Student: The target is small ribosomal subunit protein eS24: MESQAKVKISDKAEGIIERDMQNSVIGRREISLKVYHMGSGTPSRKDIIKAIIQALGSQENLVVVRKISTSYGAGISNVKLHIYKSREILEKVEPKYLLDRDAGTKQKKGGSKGGQGAKG

The starting nanobody, numbered sequentially along its chain, is: QLQLVESGGGLVQPGGSLRLSCEASGFTSIPKNRYWYRQAPGKQRELVAFIVSGGLTGYADSVKGRFTISRDNAKNTVYLQMNSLRPEDTAIYYCVTEYEENGDNEEYWGKGTPVTVSS

Structure prediction before any mutation:
Amino acid sequence: MESQAKVKISDKAEGIIERDMQNSVIGRREISLKVYHMGSGTPSRKDIIKAIIQALGSQENLVVVRKISTSYGAGISNVKLHIYKSREILEKVEPKYLLDRDAGTKQKKGGSKGGQGAKG
Amino acid sequence: QLQLVESGGGLVQPGGSLRLSCEASGFTSIPKNRYWYRQAPGKQRELVAFIVSGGLTGYADSVKGRFTISRDNAKNTVYLQMNSLRPEDTAIYYCVTEYEENGDNEEYWGKGTPVTVSS
Repeated sequence: MESQAKVKISDKAEGIIERDMQNSVIGRREISLKVYHMGSGTPSRKDIIKAIIQALGSQENLVVVRKISTSYGAGISNVKLHIYKSREILEKVEPKYLLDRDAGTKQKKGGSKGGQGAKG
Repeated sequence: QLQLVESGGGLVQPGGSLRLSCEASGFTSIPKNRYWYRQAPGKQRELVAFIVSGGLTGYADSVKGRFTISRDNAKNTVYLQMNSLRPEDTAIYYCVTEYEENGDNEEYWGKGTPVTVSS
């Protein structure tokens, strides 16, 4: 049996990677993740992205969460996500509303050495 | 009702050509991303070619130079021209379309069209 990778989403949510396929034609990794979150609500996209980056070593701007499907009352969510090799391909293939939803805040002023006079 | 109907498959000799077609119906706008996948007996399904709405195309290394994906938006149809066919191209070919509506982006799959390349 091929072992399924476990991914800690939060203190109360654990994910199991059910499908992990490399799509070399597009240049992306396609992941299906089942998240068990009994006693807590549906995991946020941010929490899922952070957990996947920690587990698999990618970058936030290369990850797109395609869909989160939660069973009412079951505490189980099915997550489909893609991890791209490059941002350029990601932006050409993925629908723009997903890009606006999941990213964009990292390019705000906080990512620069802006701030005048301050060291650092 | 959203439907994808593949056609153009069949039995062909090595070195021959086939043109697969996939007509989309029931969509309220032209689908953005179109794909051809294939699955050979006993093997995992693989992406063969894709075309996005902006015109970018891509191909699996095993078919580059032999297969060409194209689309006719007036007919809401995507094509796969398959030339210089080889026995290893034998598979069921699936048309797949991504469609975005109201924040939902779903993959729609055709039922497949079989292609057999055999002497």

Tutor: All structures and binding effects here are computed, and only experiments could confirm them.

Student: How does the first candidate fare, with N33D and D104M in the nanobody?

Tutor: It ranks far lower than the starting design, which remains our template. Originally, N33 in CDR1 hydrogen-bonds to the backbone of target V93, while D104 in CDR3 grazes target Y97. The candidate cannot be placed reliably, and the effects of the substitutions cannot be separated.

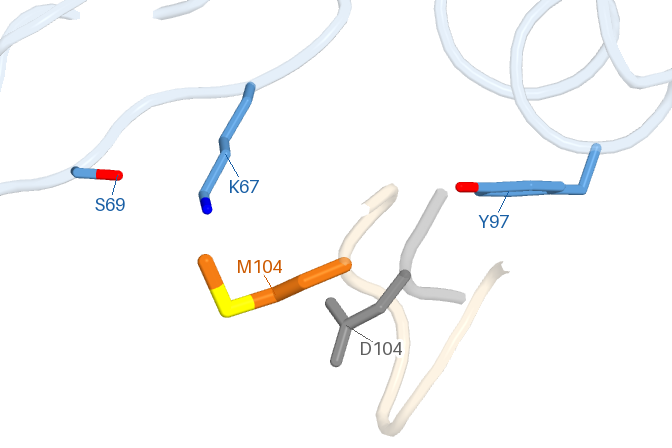
D104M overlaid on the earlier pose, with the old side chain gray, the new one orange and target K67, S69 and Y97 blue. Here and below, any dashes link polar atoms that lie close in one sampled model; the text counts only contacts that most of the models share.

Student: What about N33S with N105H?

Tutor: Predicted affinity is lower. In the template, N33 bonds to target V93, and the backbone of N105 in CDR3 hydrogen-bonds to target Y97. No dependable binding mode emerges to show what serine and histidine do instead.

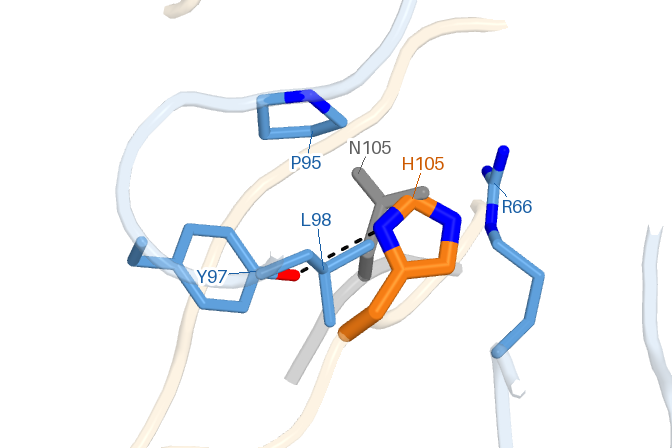
N105H beside target R66, P95, Y97 and L98.

Student: And N102D alone?

Tutor: It ranks about level, so the template stays. Neither residue at this CDR3 position holds a lasting contact with the target, which probably explains why the added charge matters little.

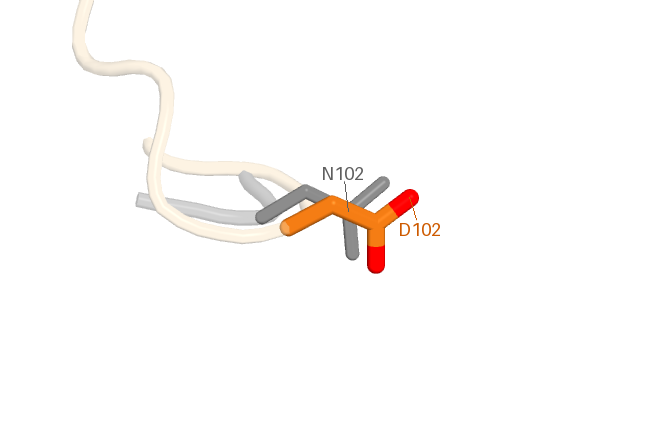
N102D, with no target residue near enough to draw.

Student: What happens with E100W and D104W in CDR3?

Tutor: The pair underperforms badly in silico. Template E100 rests against target Y97, which D104 only brushes. With both tryptophans, the placement becomes uncertain. The loop may not accommodate so much bulk, but neither substitution is isolated here.

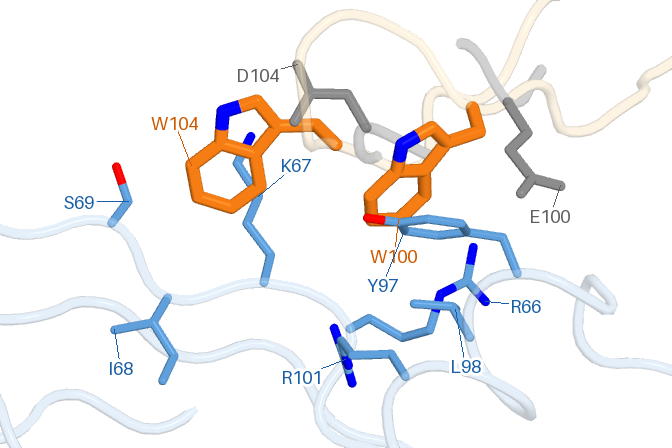
E100W and D104W, with target residues including R66, K67, Y97 and R101.

Student: How does N105W do?

Tutor: It comes out roughly even and is not kept. The backbone hydrogen bond to target Y97 gives way to packing against target R66 and P95. The ring's broad surface may just repay the lost bond.

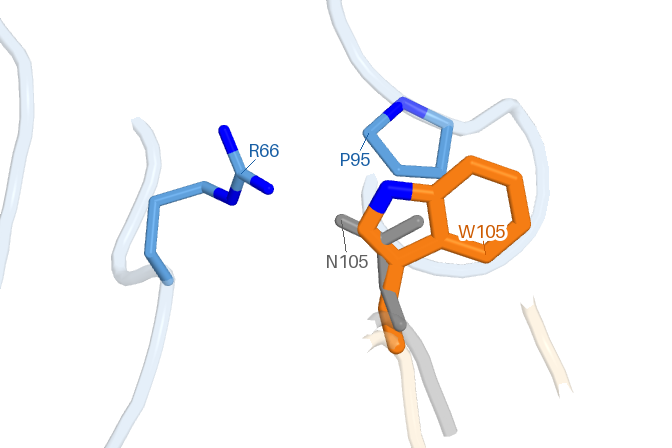
N105W near target R66 and P95, with the old binder overlaid on the new pose.

Student: What about N33W together with N105L?

Tutor: That is expected to hurt greatly. The asparagines that bond to target V93 and Y97 are replaced by hydrophobic residues, and no trustworthy complex results. Every candidate altering N33 so far has this problem, suggesting that its small amide suits the target's backbone, though it never changes alone.

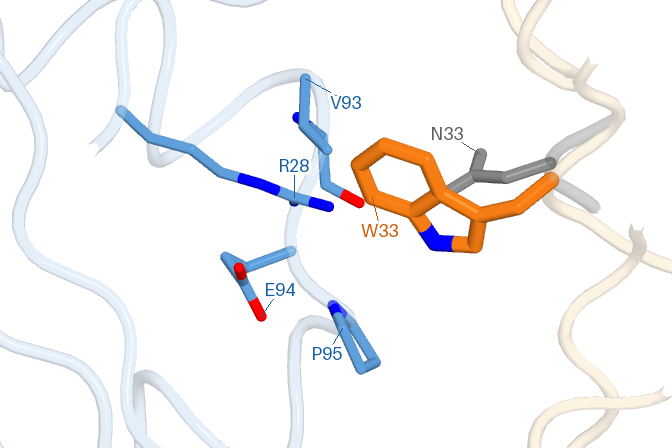
N33W overlaid on the earlier pose, near target R28, V93, E94 and P95.

Student: And K32R, next door in CDR1?

Tutor: It outperforms the template in silico and takes its place. Lysine has no stable target contact, whereas arginine hydrogen-bonds to the backbone of target V93 and E94 and lies against P95. The charge is unchanged, so the gain plausibly comes from the flat guanidinium group, which can donate hydrogen bonds in several directions along this target loop.

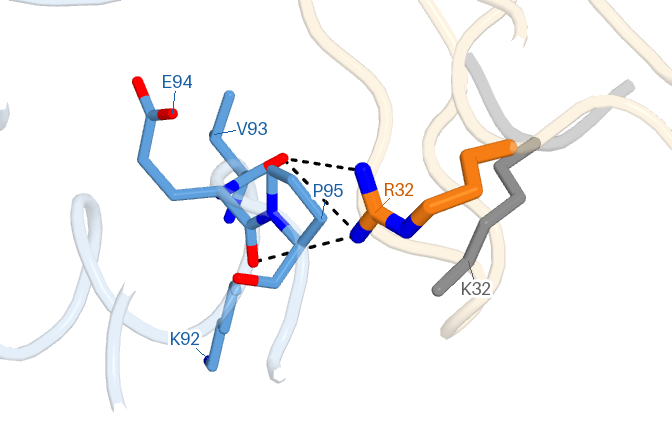
K32R beside target K92, V93, E94 and P95.

Student: With R32 in place, what do Y35G and V52L do?

Tutor: They come out far behind in the prediction. Y35 in CDR1 lightly touches target I26, and V52 in CDR2 sits against target V93. Glycine may remove structural support, or leucine may crowd the interface, but the candidate's position is too uncertain to tell.

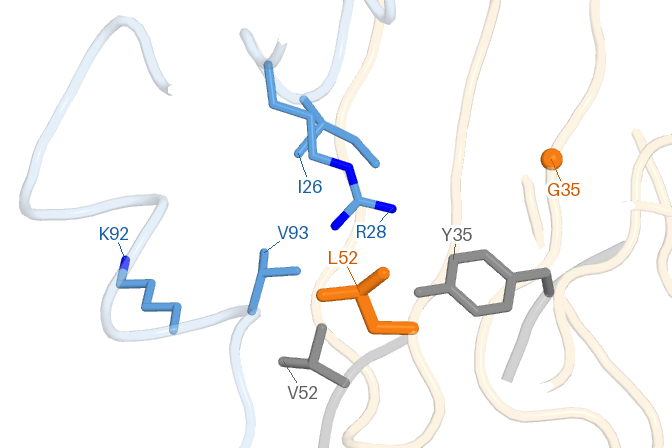
Y35G and V52L with target I26, R28, K92 and V93.

Student: What about V52A with D104W?

Tutor: Predicted affinity is higher, and both substitutions join the template. Alanine gives up valine's packing, only skimming target K92 and V93. Where D104 hardly reaches target Y97, W104 spreads across target R45, R66, K67 and I68, and its backbone hydrogen-bonds to Y97. The binder's N105 also gains packing and a backbone-to-backbone bond with target R66, plus further hydrogen bonding to Y97.

An indole ring suits the long hydrocarbon portions of arginine and lysine, so it may settle CDR3 against this strand. Still, neither substitution can take sole credit, and D104W ranks far lower when paired with E100W on the starting design.

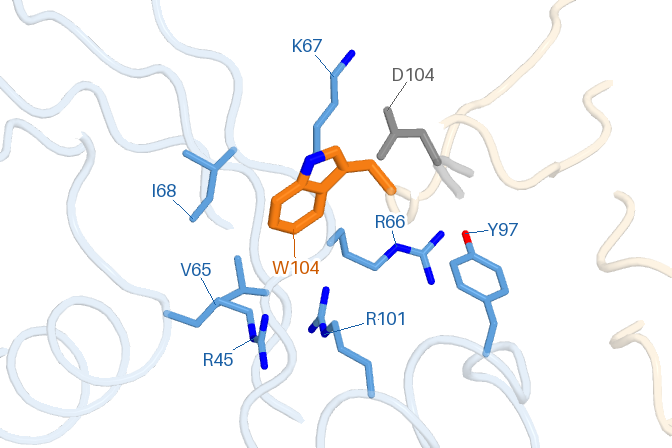
D104W among target R45, V65, R66, K67, I68, Y97 and R101.

Student: How do G103N and E106Y fare in CDR3?

Tutor: This candidate ranks lower. N103 leans on target Y97, which glycine only grazes, but Y106 loses glutamate's salt bridge and packing with target K67. The binder shifts, and its W104 leaves target R45, R66 and K67. New contacts from binder F50 and E100 apparently do not compensate.

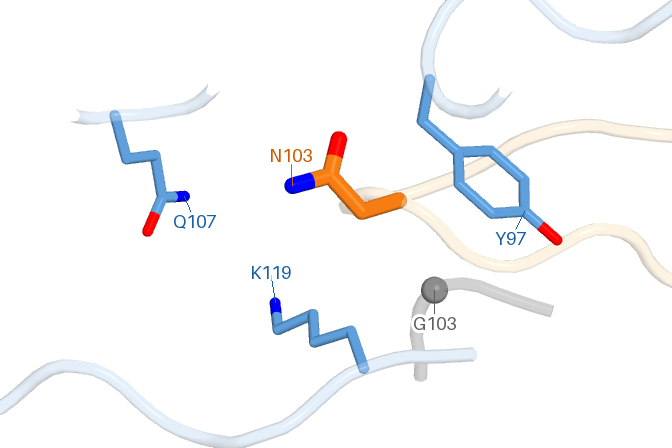
G103N near target Y97, Q107 and K119, with the old binder overlaid on the new pose.

Student: What does N105W do on the current template?

Tutor: Here it is expected to hurt. Tryptophan lies against target P95, Y97 and L98 but gives up asparagine's hydrogen bonds to R66 and Y97. Binder G103 gains a backbone bond to target R101, while binder E100 and W104 lose contacts with Y97. The same substitution is neutral on the starting design, probably because N105 has less to lose there.

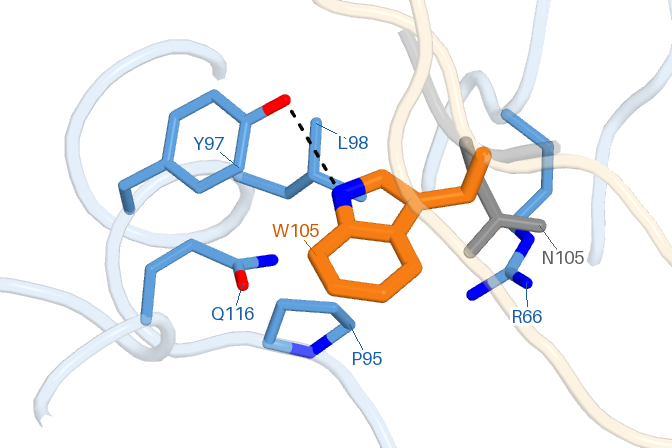
N105W with target R66, P95, Y97, L98 and Q116.

Student: And Y59I with E98T?

Tutor: Predicted affinity is much lower. Position 59 in CDR2 only brushes target V25 either way, but in CDR3, E98's salt bridge to target R66 dwindles to a faint touch from threonine. The binder moves, gaining CDR2 contacts with target K92 and V93 while its W104 loses those with target R45, I68 and Y97. The missing charge is a plausible cause, though it is not isolated.

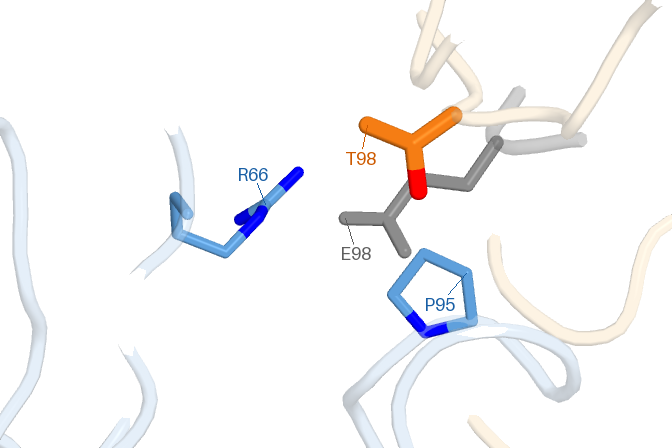
E98T near target R66 and P95, with the old binder overlaid on the new pose.

Student: What about E106Y by itself?

Tutor: It falls far behind in the prediction. The salt bridge and packing with target K67 vanish, and tyrosine finds no steady partner. The binder shifts again, making other contacts at target V93 and P95 but pulling its W104 off target R45, R66 and K67. This suggests that E106 holds CDR3 against the basic strand, and that G103N, if anything, softens the loss in the earlier pair.

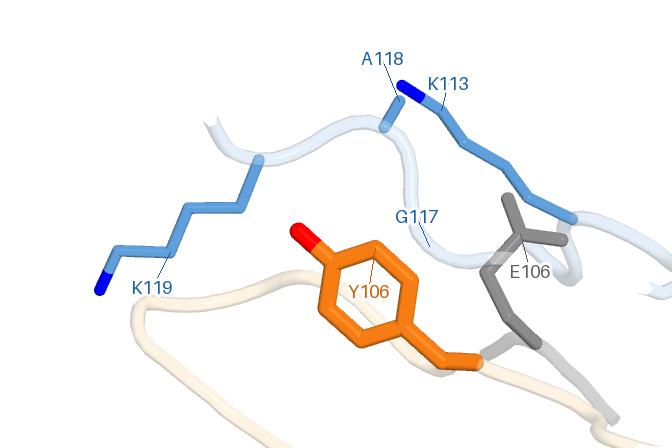
E106Y near target K113, G117, A118 and K119, with the old binder overlaid on the new pose.

Student: How does N105E compare?

Tutor: It ranks higher and becomes the template. Glutamate preserves the backbone pairing with target R66 and the hydrogen bonds to target Y97, while adding a salt bridge to R66 and packing against P95 and Y97. The backbone of binder G103 now bonds to target R101, and binder W104 reaches target V65. Glutamate seems to complement the arginine's charge without disturbing the existing network.

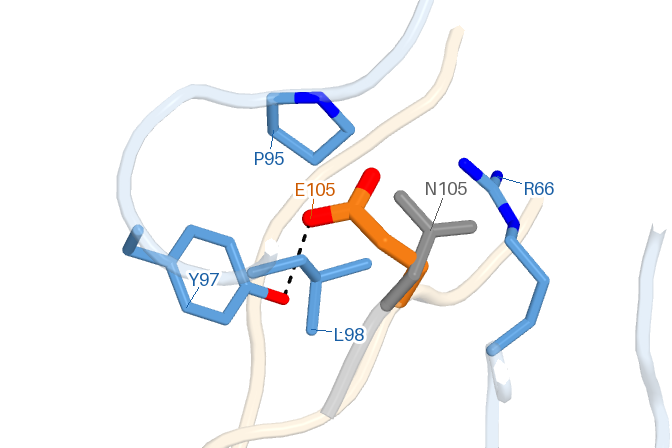
N105E beside target R66, P95, Y97 and L98.

Student: What follows from N33Q and E106R?

Tutor: The candidate underperforms by a wide margin in silico. Glutamine lengthens the side chain that bonds to target V93, and arginine puts a positive charge where glutamate pairs with target K67. Either could be disruptive, but there is no reliable arrangement to inspect.

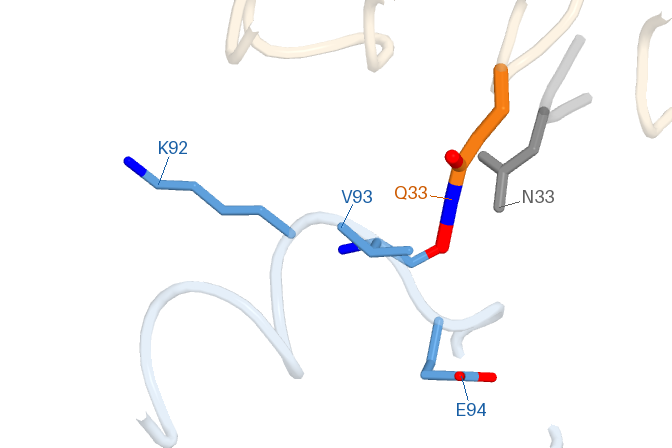
N33Q near target K92, V93 and E94.

Student: And L56I with E105Y?

Tutor: They rank much lower. Either residue at position 56 in CDR2 rests on target K92. Y105 contacts target P95 and L98 but lacks glutamate's bonds to R66 and Y97, and binder E100 and W104 also lose contacts with Y97. That points toward position 105, without clearing L56I.

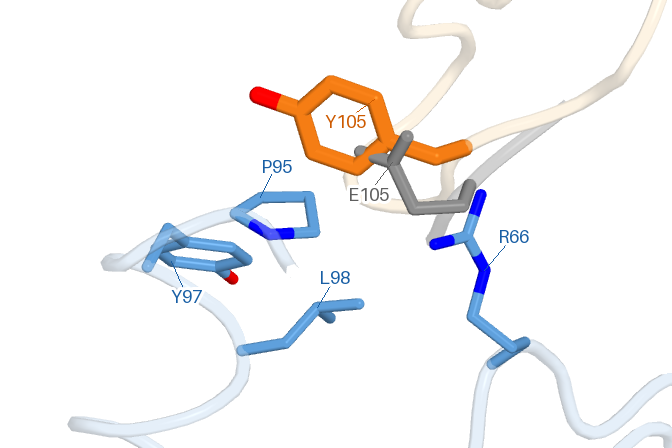
E105Y with target R66, P95, Y97 and L98.

Student: What about W104Y and E105T?

Tutor: Together they are expected to hurt severely. Tryptophan's broad contact shrinks to tyrosine grazing target Y97, and threonine scarcely reaches target R66, P95 and Y97. As the binder shifts, its G103 loses the bond to target R101 and its E106 stops packing against target K67. The smaller residues probably cannot span this surface, and threonine offers R66 no charge.

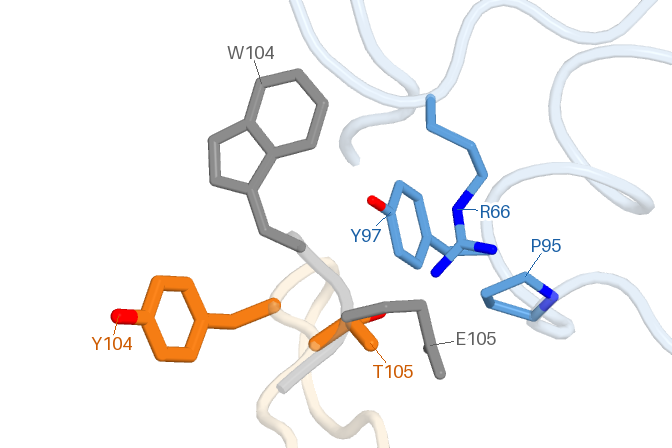
W104Y and E105T near target R66, P95 and Y97, with the old binder overlaid on the new pose.

Student: How do G103S and E105W fare?

Tutor: Predicted affinity drops sharply. S103 keeps the backbone bond to target R101 and adds contact with target Y97. W105 sits against target P95 and L98, without glutamate's salt bridge or hydrogen bonds, and binder W104 loses its contacts with target V65 and Y97. Serine's share is unknown, but a ring at 105 again seems a poor exchange for an established polar network.

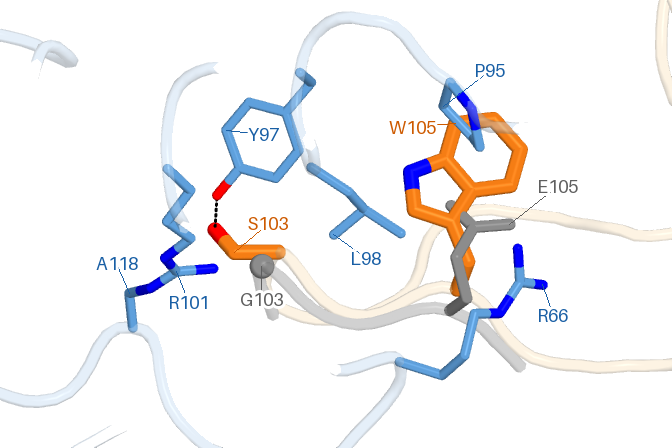
G103S and E105W, with target residues including R66, P95, Y97, L98 and R101.

Student: Which design comes out best overall?

Tutor: The one carrying K32R, V52A, D104W and N105E, which ranks far above the start and has a confidently predicted interface: QLQLVESGGGLVQPGGSLRLSCEASGFTSIPRNRYWYRQAPGKQRELVAFIASGGLTGYADSVKGRFTISRDNAKNTVYLQMNSLRPEDTAIYYCVTEYEENGWEEEYWGKGTPVTVSS

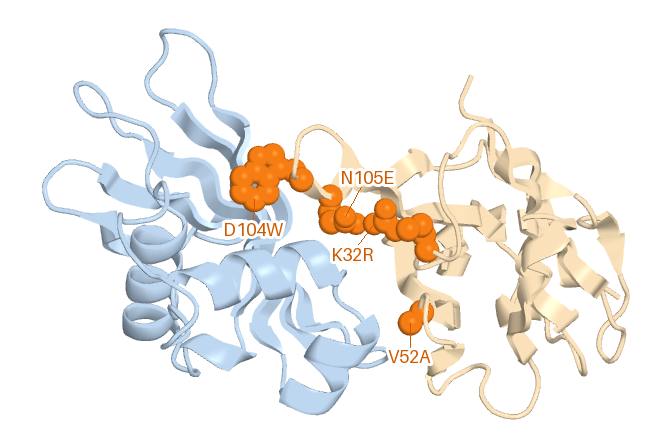
The whole final complex, with the target pale blue, the binder pale orange and the side chains changed by K32R, V52A, D104W and N105E as orange spheres.

Student: So what does this target want from a binder?

Tutor: The predictions favor an acidic CDR3 facing the target's basic strand, with binder E98 and E105 pairing with R66, and binder E106 with K67. They favor tryptophan at 104, introduced alongside a small alanine at 52, covering target R45 and V65 through I68. Binder E100, W104 and E105 engage target Y97, and the backbone of G103 bonds to target R101.

Outside CDR3, the modelled interface uses the small polar N33 against the backbone of target V93, hydrophobic framework L47 and CDR2 F50 against target V25 and I26, and L56 against target K92. Arginine is favored over lysine at 32, although its initial contacts are not among those that stand out in the final complex.

The predictions argue against tyrosine in place of E106, and against aromatic residues at 105 once that position pairs with the backbone of target R66. Replacing binder N33, Y35, E98, E100 or W104, or enlarging position 52, also looks risky, though that evidence comes only from paired substitutions.